# A minibinder against a DUF3291 domain-containing protein

A tyrosine projects from one helix of the target, a DUF3291 domain-containing protein from Bacteroidota. With nearby phenylalanines and valines, it forms a hydrophobic patch bordered by charged side chains. A 69-residue minibinder covers this site with its second and third helices.

Target sequence: MEYHLAQANIALFKAPLTDPVMKEFVDFLEPVNRFAEESKGFIWRLKDEQGRSASYIESPFKDDMMAVNISVREDLPSFKDFVYGSVHSYFLRNKKKWFDLKGTSLFVLWWLPKGELPTLEMAKEKLDALEANGASPSAFTLREFFDPTGKKIDV

Starting binder: GLTEKDKEVIEKLNEILEEFKEYVANPERPEETFLELMRRALYVGKEYPNKEHIKYFFAFFKKVDELLQ

The two are predicted to dock like this:
Amino acid sequence: MEYHLAQANIALFKAPLTDPVMKEFVDFLEPVNRFAEESKGFIWRLKDEQGRSASYIESPFKDDMMAVNISVREDLPSFKDFVYGSVHSYFLRNKKKWFDLKGTSLFVLWWLPKGELPTLEMAKEKLDALEANGASPSAFTLREFFDPTGKKIDV
Amino acid sequence: GLTEKDKEVIEKLNEILEEFKEYVANPERPEETFLELMRRALYVGKEYPNKEHIKYFFAFFKKVDELLQ
């Protein structure tokens, strides 16, 4: 069975996306998403409707201030190339500007069978499992990583 | 052939790339210089939203990542 690497993360916005303090973040959504979609190994990402919060109406996270990101990439090297690159580093170094760091900020990885796509509900289940049980072959992190056979490996 | 907009994107990104080379050569590598250069590059991406220009952004950020290694 072939697998792809799925990733989800959530973080709490510091302010509504319409607030001037968030303008730079909103301005960069399109160019960053275009860059991500062209990166090596990219398969899919959760798309919002041009920065509007319409996707939160039926979201299991139930918070308009919650940033939710879900993506699928071919493998771990493709994921590492993206997250350790300069574009992603820019947002990590600026996260205090746009996100409430004392609030929820969670990150999870899992192997997704080729041909399947994640859902918001699946992402929430993975985040909940990680929080409740710690890293496991079904939901893990870069710090505690498991390959598609369920073996813990150093990455 | 390169269009006028293609040349504008390339010129702007090349200017930023030269400043990144100076940034890497500075042993202090000031955080605000990194943030400003990246902000300028991302605003070029906002200014030129055409998907035909994405290859210039990809090439630019790949070169930046190589410099930062």
């Amino acid at each position: 069975m072939e697998y792809h690497l799925a990733q989800a993360n959530i973080a709490l916005f510091k302010a509504p996306l319409t607030d001037p303090v968030m303008k730079e973040f909103v301005d960069f959504l399109e160019p960053v998403n275009r860059f991500a979609e062209e990166s090596k190994g990219f398969i899919w990402r959760l798309k919002d409707e041009q920065g509007r919060s319409a996707s939160y109406i039926e979201s299991p996270f139930k918070d308009d201030m919650m940033a939710v990101n879900i993506s699928v990439r071919e493998d771990l090297p493709s994921f590492k190339d993206f997250v350790y690159g300069s574009v992603h580093s820019y947002f990590l170094r600026n996260k205090k500007k746009w996100f409430d760091l004392k609030g929820t900020s969670l990150f999870v990885l899992w192997w997704l069978p080729k041909g399947e796509l994640p859902t918001l509900e699946m992402a929430k289940e993975k985040l909940d499992a990680l929080e409740a049980n710690g890293a496991s072959p079904s939901a893990f992190t870069l710090r505690e990583f498991f390959d598609p056979t369920g073996k813990k490996i150093d990455v | 052939g390169l269009t006028e907009k293609d040349k504008e994107v390339i010129e702007k990104l090349n200017e930023i790339l030269e400043e990144f080379k100076e940034y890497v050569a500075n042993p202090e590598r000031p955080e605000e210089t990194f943030l400003e250069l990246m902000r300028r590059a991302l605003y070029v991406g906002k200014e030129y939203p055409n998907k035909e220009h994405i290859k210039y952004f990809f090439a630019f950020f790949k070169k930046v990542d190589e410099l930062l290694q």

All structures and changes in binding described here are computed rather than measured. Each round makes one or two swaps in the current lead, the best binder so far, and is judged against it.

## Helix 2 and the surrounding positions

Round 1 swaps Leu42 to Ala, and the mutant is predicted to bind far less avidly than the starting design. Leu42, on helix 2, rests against the target's Phe28 and Tyr90. With alanine there is no reliable model of the complex, plausibly because a methyl group cannot fill the space beside those rings.

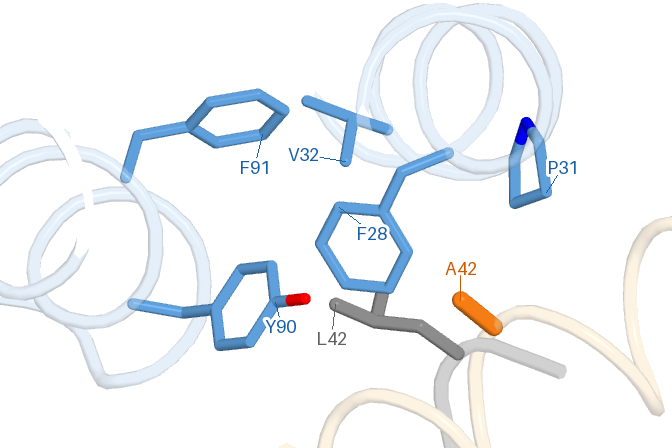
Leu42 to Ala, with the old side chain in gray, the new one in orange, and target residues including Phe28 and Tyr90 in blue. The close-ups each come from a single predicted structure, whose polar contacts are dashed; a bond that most other predictions lack is treated as absent in the text.

In round 2, the calculations indicate that Val24 to Lys is about neutral for complex formation. This position is on helix 1, where neither side chain keeps a lasting contact with the target. Valine stays.

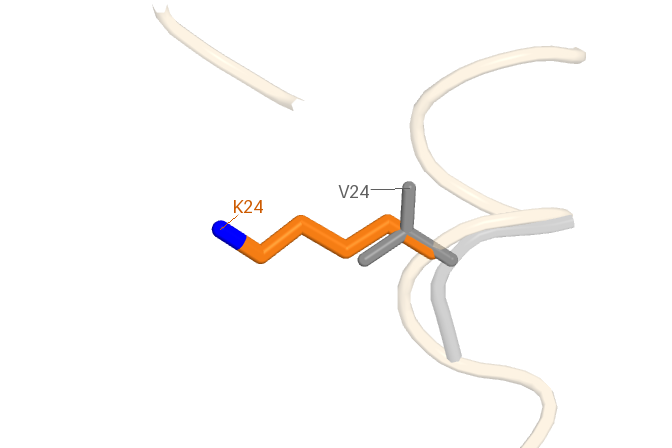
Val24 to Lys, with no target residue near enough to draw.

Round 3 combines Tyr43 to Arg with Tyr48 to Trp, and the design ends up a weaker predicted binder. Tyr43 on helix 2 lies against the target's Asp27 and Phe28, while arginine keeps only Phe28. In the following loop, Tyr48 grazes target Arg34, and tryptophan finds no steady partner. Binder Arg39 gains a hydrogen bond to target Tyr90, apparently too little compensation. Either swap could be responsible, and both are dropped.

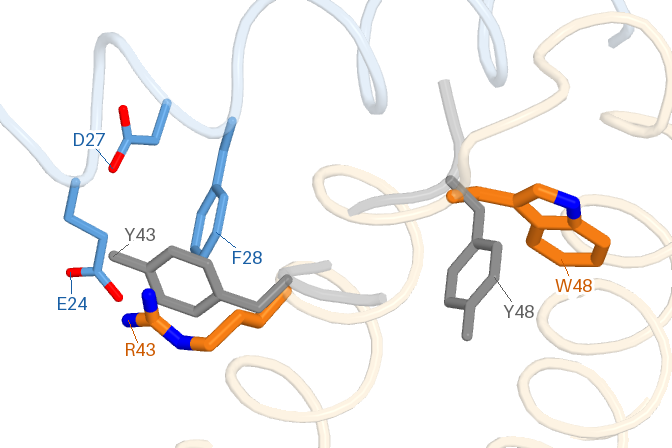
Tyr43 to Arg and Tyr48 to Trp, with target Glu24, Asp27 and Phe28.

My read on round 4, Lys46 to Leu, is a loss in predicted affinity. Leucine touches the target's Asp27 and Phe28 but cannot reproduce the lysine's salt bridge to Asp27. Binder Arg39 and Tyr43 also lose some packing, though Glu31 now meets target Arg93. Charge pairing seems worth more than added hydrophobic surface at this end of helix 2.

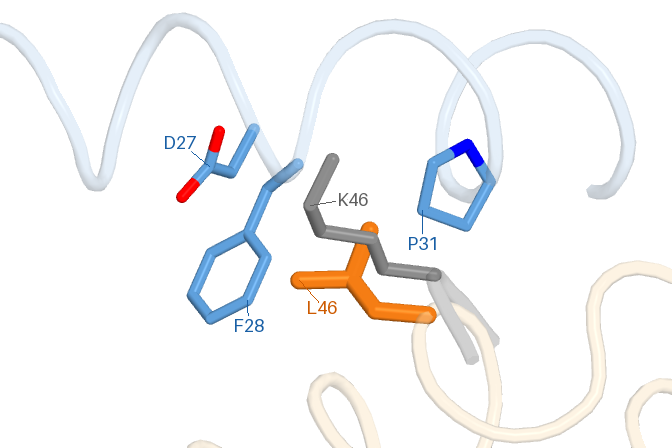
Lys46 to Leu, beside target Asp27, Phe28 and Pro31.

## The hydrophobic patch under helices 2 and 3

With Phe61 to Trp in round 5, the binder is expected to hold the target less strongly. Either ring reaches from helix 3 to the target's Phe35 and Val87. With tryptophan, however, binder Met38 loses target Val87 and binder Asp65 loses target Gly85, while binder Tyr43 picks up target Glu24. The larger indole may nudge its neighbors out of place.

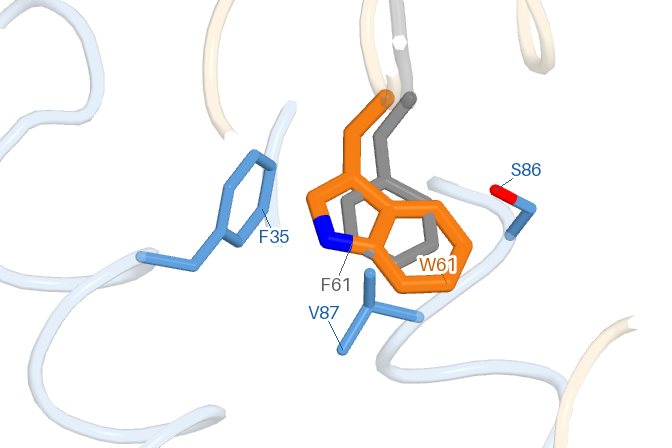
Phe61 to Trp, with target Phe35, Ser86 and Val87.

Round 6 tries Leu42 to Val, and modelled binding is far poorer. As with alanine, the fit against target Phe28 and Tyr90 gives way to a complex that cannot be placed with confidence. Valine is hydrophobic but shorter and branched nearer the backbone, which suggests that reach and shape matter here.

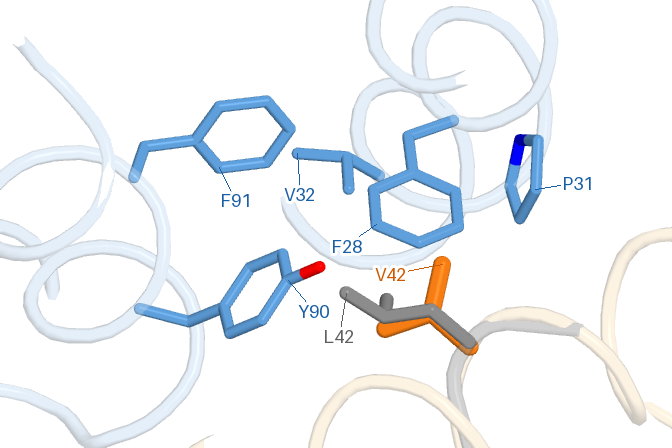
Leu42 to Val, among target Phe28, Val32, Tyr90 and Phe91.

The Arg39 to Ile mutant of round 7 is predicted to bind far less avidly than the current lead. Arg39 extends from helix 2 along the target's Phe28 and Tyr90 and forms a salt bridge with its Glu24. Isoleucine yields no dependable bound arrangement, perhaps because it offers neither the length nor the charge.

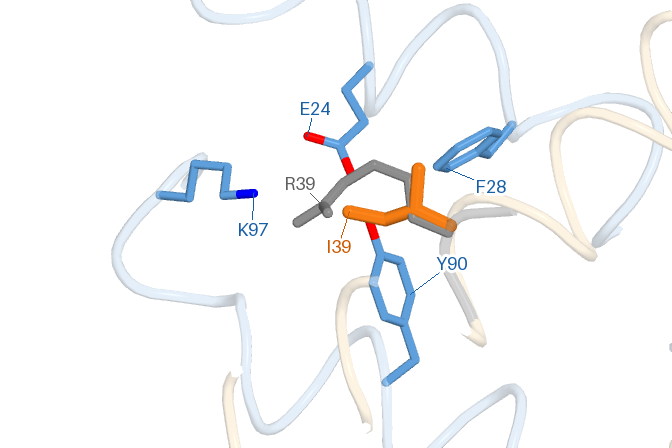
Arg39 to Ile, with target Glu24, Phe28, Tyr90 and Lys97.

In round 8, the calculations indicate that Leu35 to Trp together with Phe58 to His strongly disfavors complex formation. On helix 2, tryptophan abandons the leucine's contacts with target Tyr90 and Arg93 for Asn94. On helix 3, histidine keeps target Phe35 and Ser39 but loses Glu38. Binder Ile54 gains target Phe35, while binder Met38 and Arg39 part from target Val87 and Tyr90, respectively. Disturbed packing around Tyr90 is a plausible cause, but this round cannot separate the swaps.

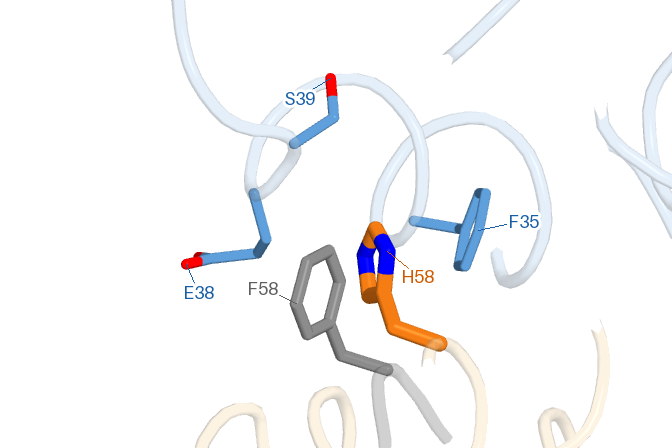
Phe58 to His, with target Phe35, Glu38 and Ser39.

Round 9 swaps Leu35 to Met, and predicted binding ends up much like that of the current lead. The flexible methionine preserves the contacts with target Tyr90 and Arg93 and also reaches Asn94. That extra reach brings no evident benefit, so leucine stays.

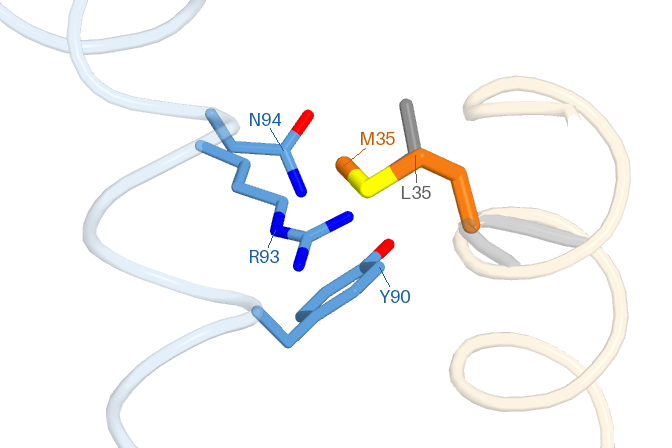
Leu35 to Met, beside target Tyr90, Arg93 and Asn94.

## The face of helix 3

For round 10, Phe61 to Gln, my read is no real difference in computed affinity. Glutamine still lies against target Phe35 and Val87, adds Gly85, and hydrogen bonds to the backbone of Ser86 and Val87. Binder Ile54 gains target Phe35, while binder Asp65 loses Gly85. The new polar bonds may roughly repay the loss of the ring. The starting design remains the current lead.

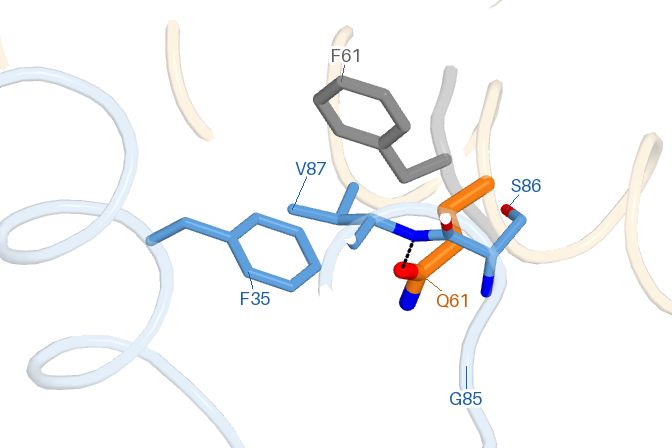
Phe61 to Gln, with target Phe35, Gly85, Ser86 and Val87.

When Ile54 to Thr is made in round 11, binding is predicted to be better. Isoleucine sits against the target's charged Arg34 and Glu38. Threonine keeps both contacts and adds a hydrogen bond to Arg34, so a small polar side chain seems better suited to this rim of the site. This variant becomes the current lead.

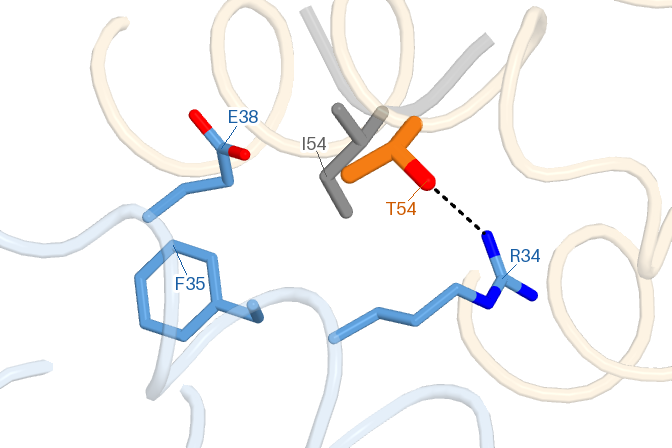
Ile54 to Thr, with target Arg34, Phe35 and Glu38.

With Glu11 to Ser and Phe58 to His in round 12, the binder is expected to hold the target more strongly. Position 11, on helix 1, has no stable target contact before or after. Histidine only brushes target Glu38, where phenylalanine covers Phe35, Glu38 and Ser39. Binder Lys51 gains a salt bridge to Glu38, but Thr54 loses its hydrogen bond to target Arg34, and binder Arg39 leaves target Phe28. These contacts do not clearly explain the gain, and neither swap can take the credit alone. Both carry forward.

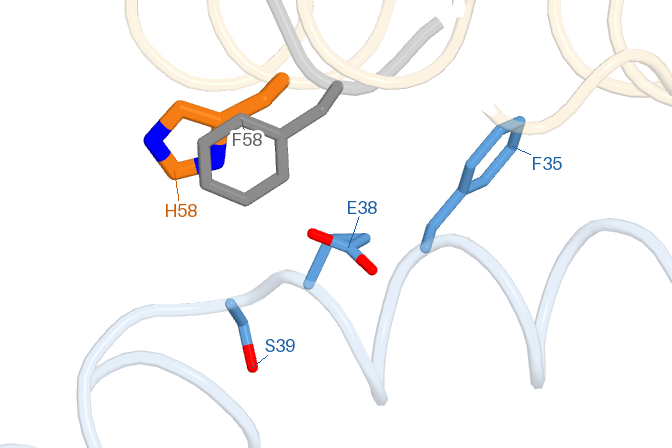
Phe58 to His, beside target Phe35, Glu38 and Ser39.

## Around the target's Phe28, Arg34 and Phe35

Round 13 pairs Leu42 to Arg with Gly45 to Pro, and modelled binding is far poorer. In the current lead, Leu42 meets target Phe28 and Tyr90, and the Gly45 backbone hydrogen bonds to target Arg34. The double mutant has no trustworthy bound structure. Arginine would put a charge among aromatic rings, and proline could distort helix 2, so either might be enough.

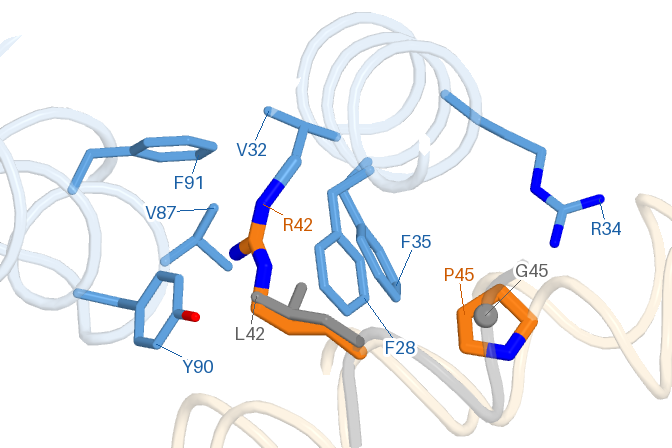
Leu42 to Arg and Gly45 to Pro, with target residues including Phe28, Arg34 and Tyr90.

The His58 to Leu mutant of round 14 is predicted to bind more avidly than the current lead. Where histidine just skims target Glu38, leucine settles against both Phe35 and Glu38. The salt bridge from binder Lys51 to Glu38 disappears, so the restored nonpolar packing appears to outweigh it. Leu58 is kept.

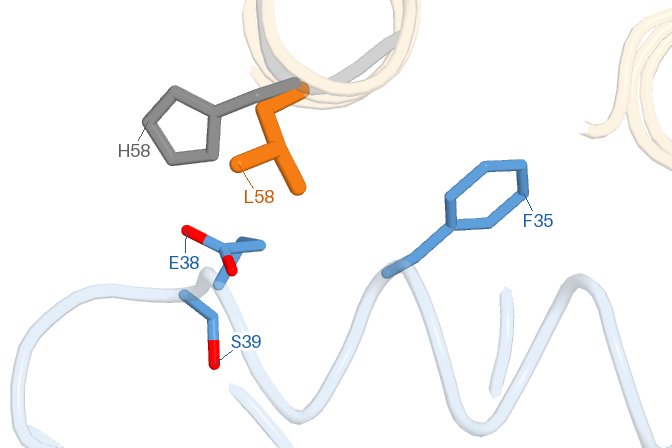
His58 to Leu, with target Phe35, Glu38 and Ser39.

## The charged rim and the loop

In round 15, the calculations indicate that Glu31 to Arg with Thr54 to Arg strongly disfavors complex formation. In the current lead, Glu31 on helix 2 forms a salt bridge with target Arg93, which arginine hardly contacts. At position 54, arginine pairs with target Glu38 but gives up Phe35 and comes close to the positive Arg34. Binder Phe57 also loses target Phe35. Charge repulsion at either position could contribute, and neither swap is kept.

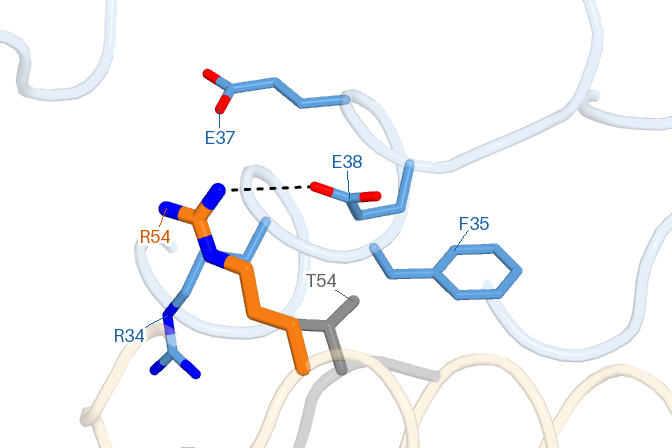
Thr54 to Arg, with target Arg34, Phe35, Glu37 and Glu38.

Round 16 swaps Tyr48 to Leu, and the design ends up a far weaker predicted binder. Either side chain makes only glancing contact with target Arg34, so direct contacts do not explain the drop. Binder Lys46 does lose its salt bridge to target Asp27, hinting that the loop tyrosine helps position the end of helix 2.

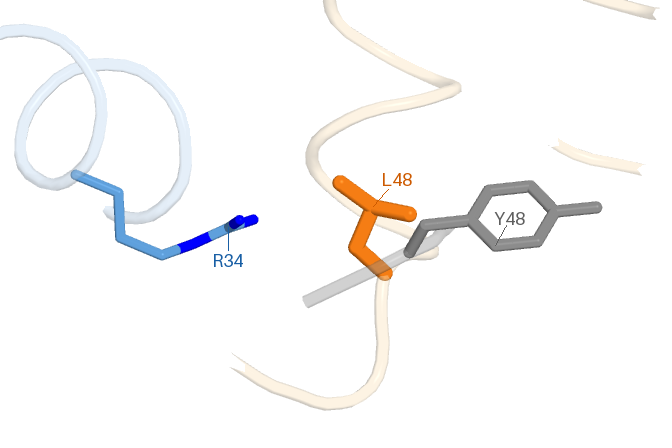
Tyr48 to Leu, near target Arg34.

## The whole interface

The best design overall comes from round 14 and carries Glu11 to Ser, Ile54 to Thr and Phe58 to Leu. It is predicted to bind far better than the start, with a confidently modelled interface.

Final binder: GLTEKDKEVISKLNEILEEFKEYVANPERPEETFLELMRRALYVGKEYPNKEHTKYFLAFFKKVDELLQ

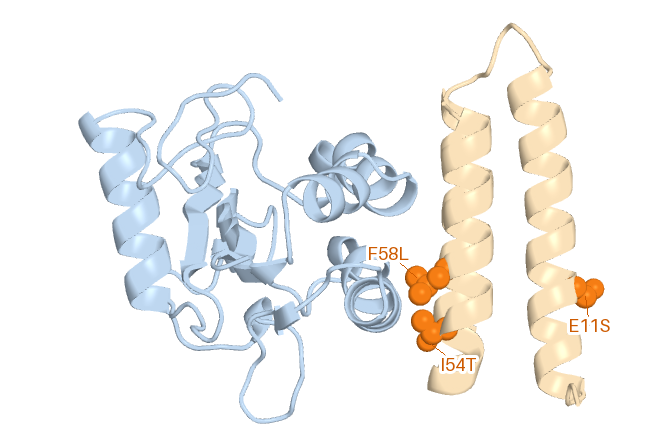
The final complex, with the target in pale blue, the binder in pale orange, and side chains that differ from the start as orange spheres.

The predictions favor a hydrophobic stripe on binder helix 2, with Leu42 against target Phe28 and Tyr90, Met38 against target Ser86, Val87 and Tyr90, and leucine or methionine at position 35. Binder Phe34 and Tyr43 flank this stripe. Complementary charges surround it, with binder Glu31, Arg39 and Lys46 pairing with target Arg93, Glu24 and Asp27, respectively.

On helix 3, they favor a small polar threonine at 54 and leucine at 58, both against target Phe35 and Glu38. Position 61 accepts phenylalanine or glutamine, and binder Asp65 hydrogen bonds to target Ser86.

They disfavor shortening Leu42, replacing Arg39 or Lys46 with aliphatic residues, enlarging Phe61 to tryptophan, and trading the loop's Tyr48 for leucine. Tryptophan at 35 or 48, proline at 45, and arginine at 31, 42, 43 or 54 also merit caution, although each appears only as part of a paired swap.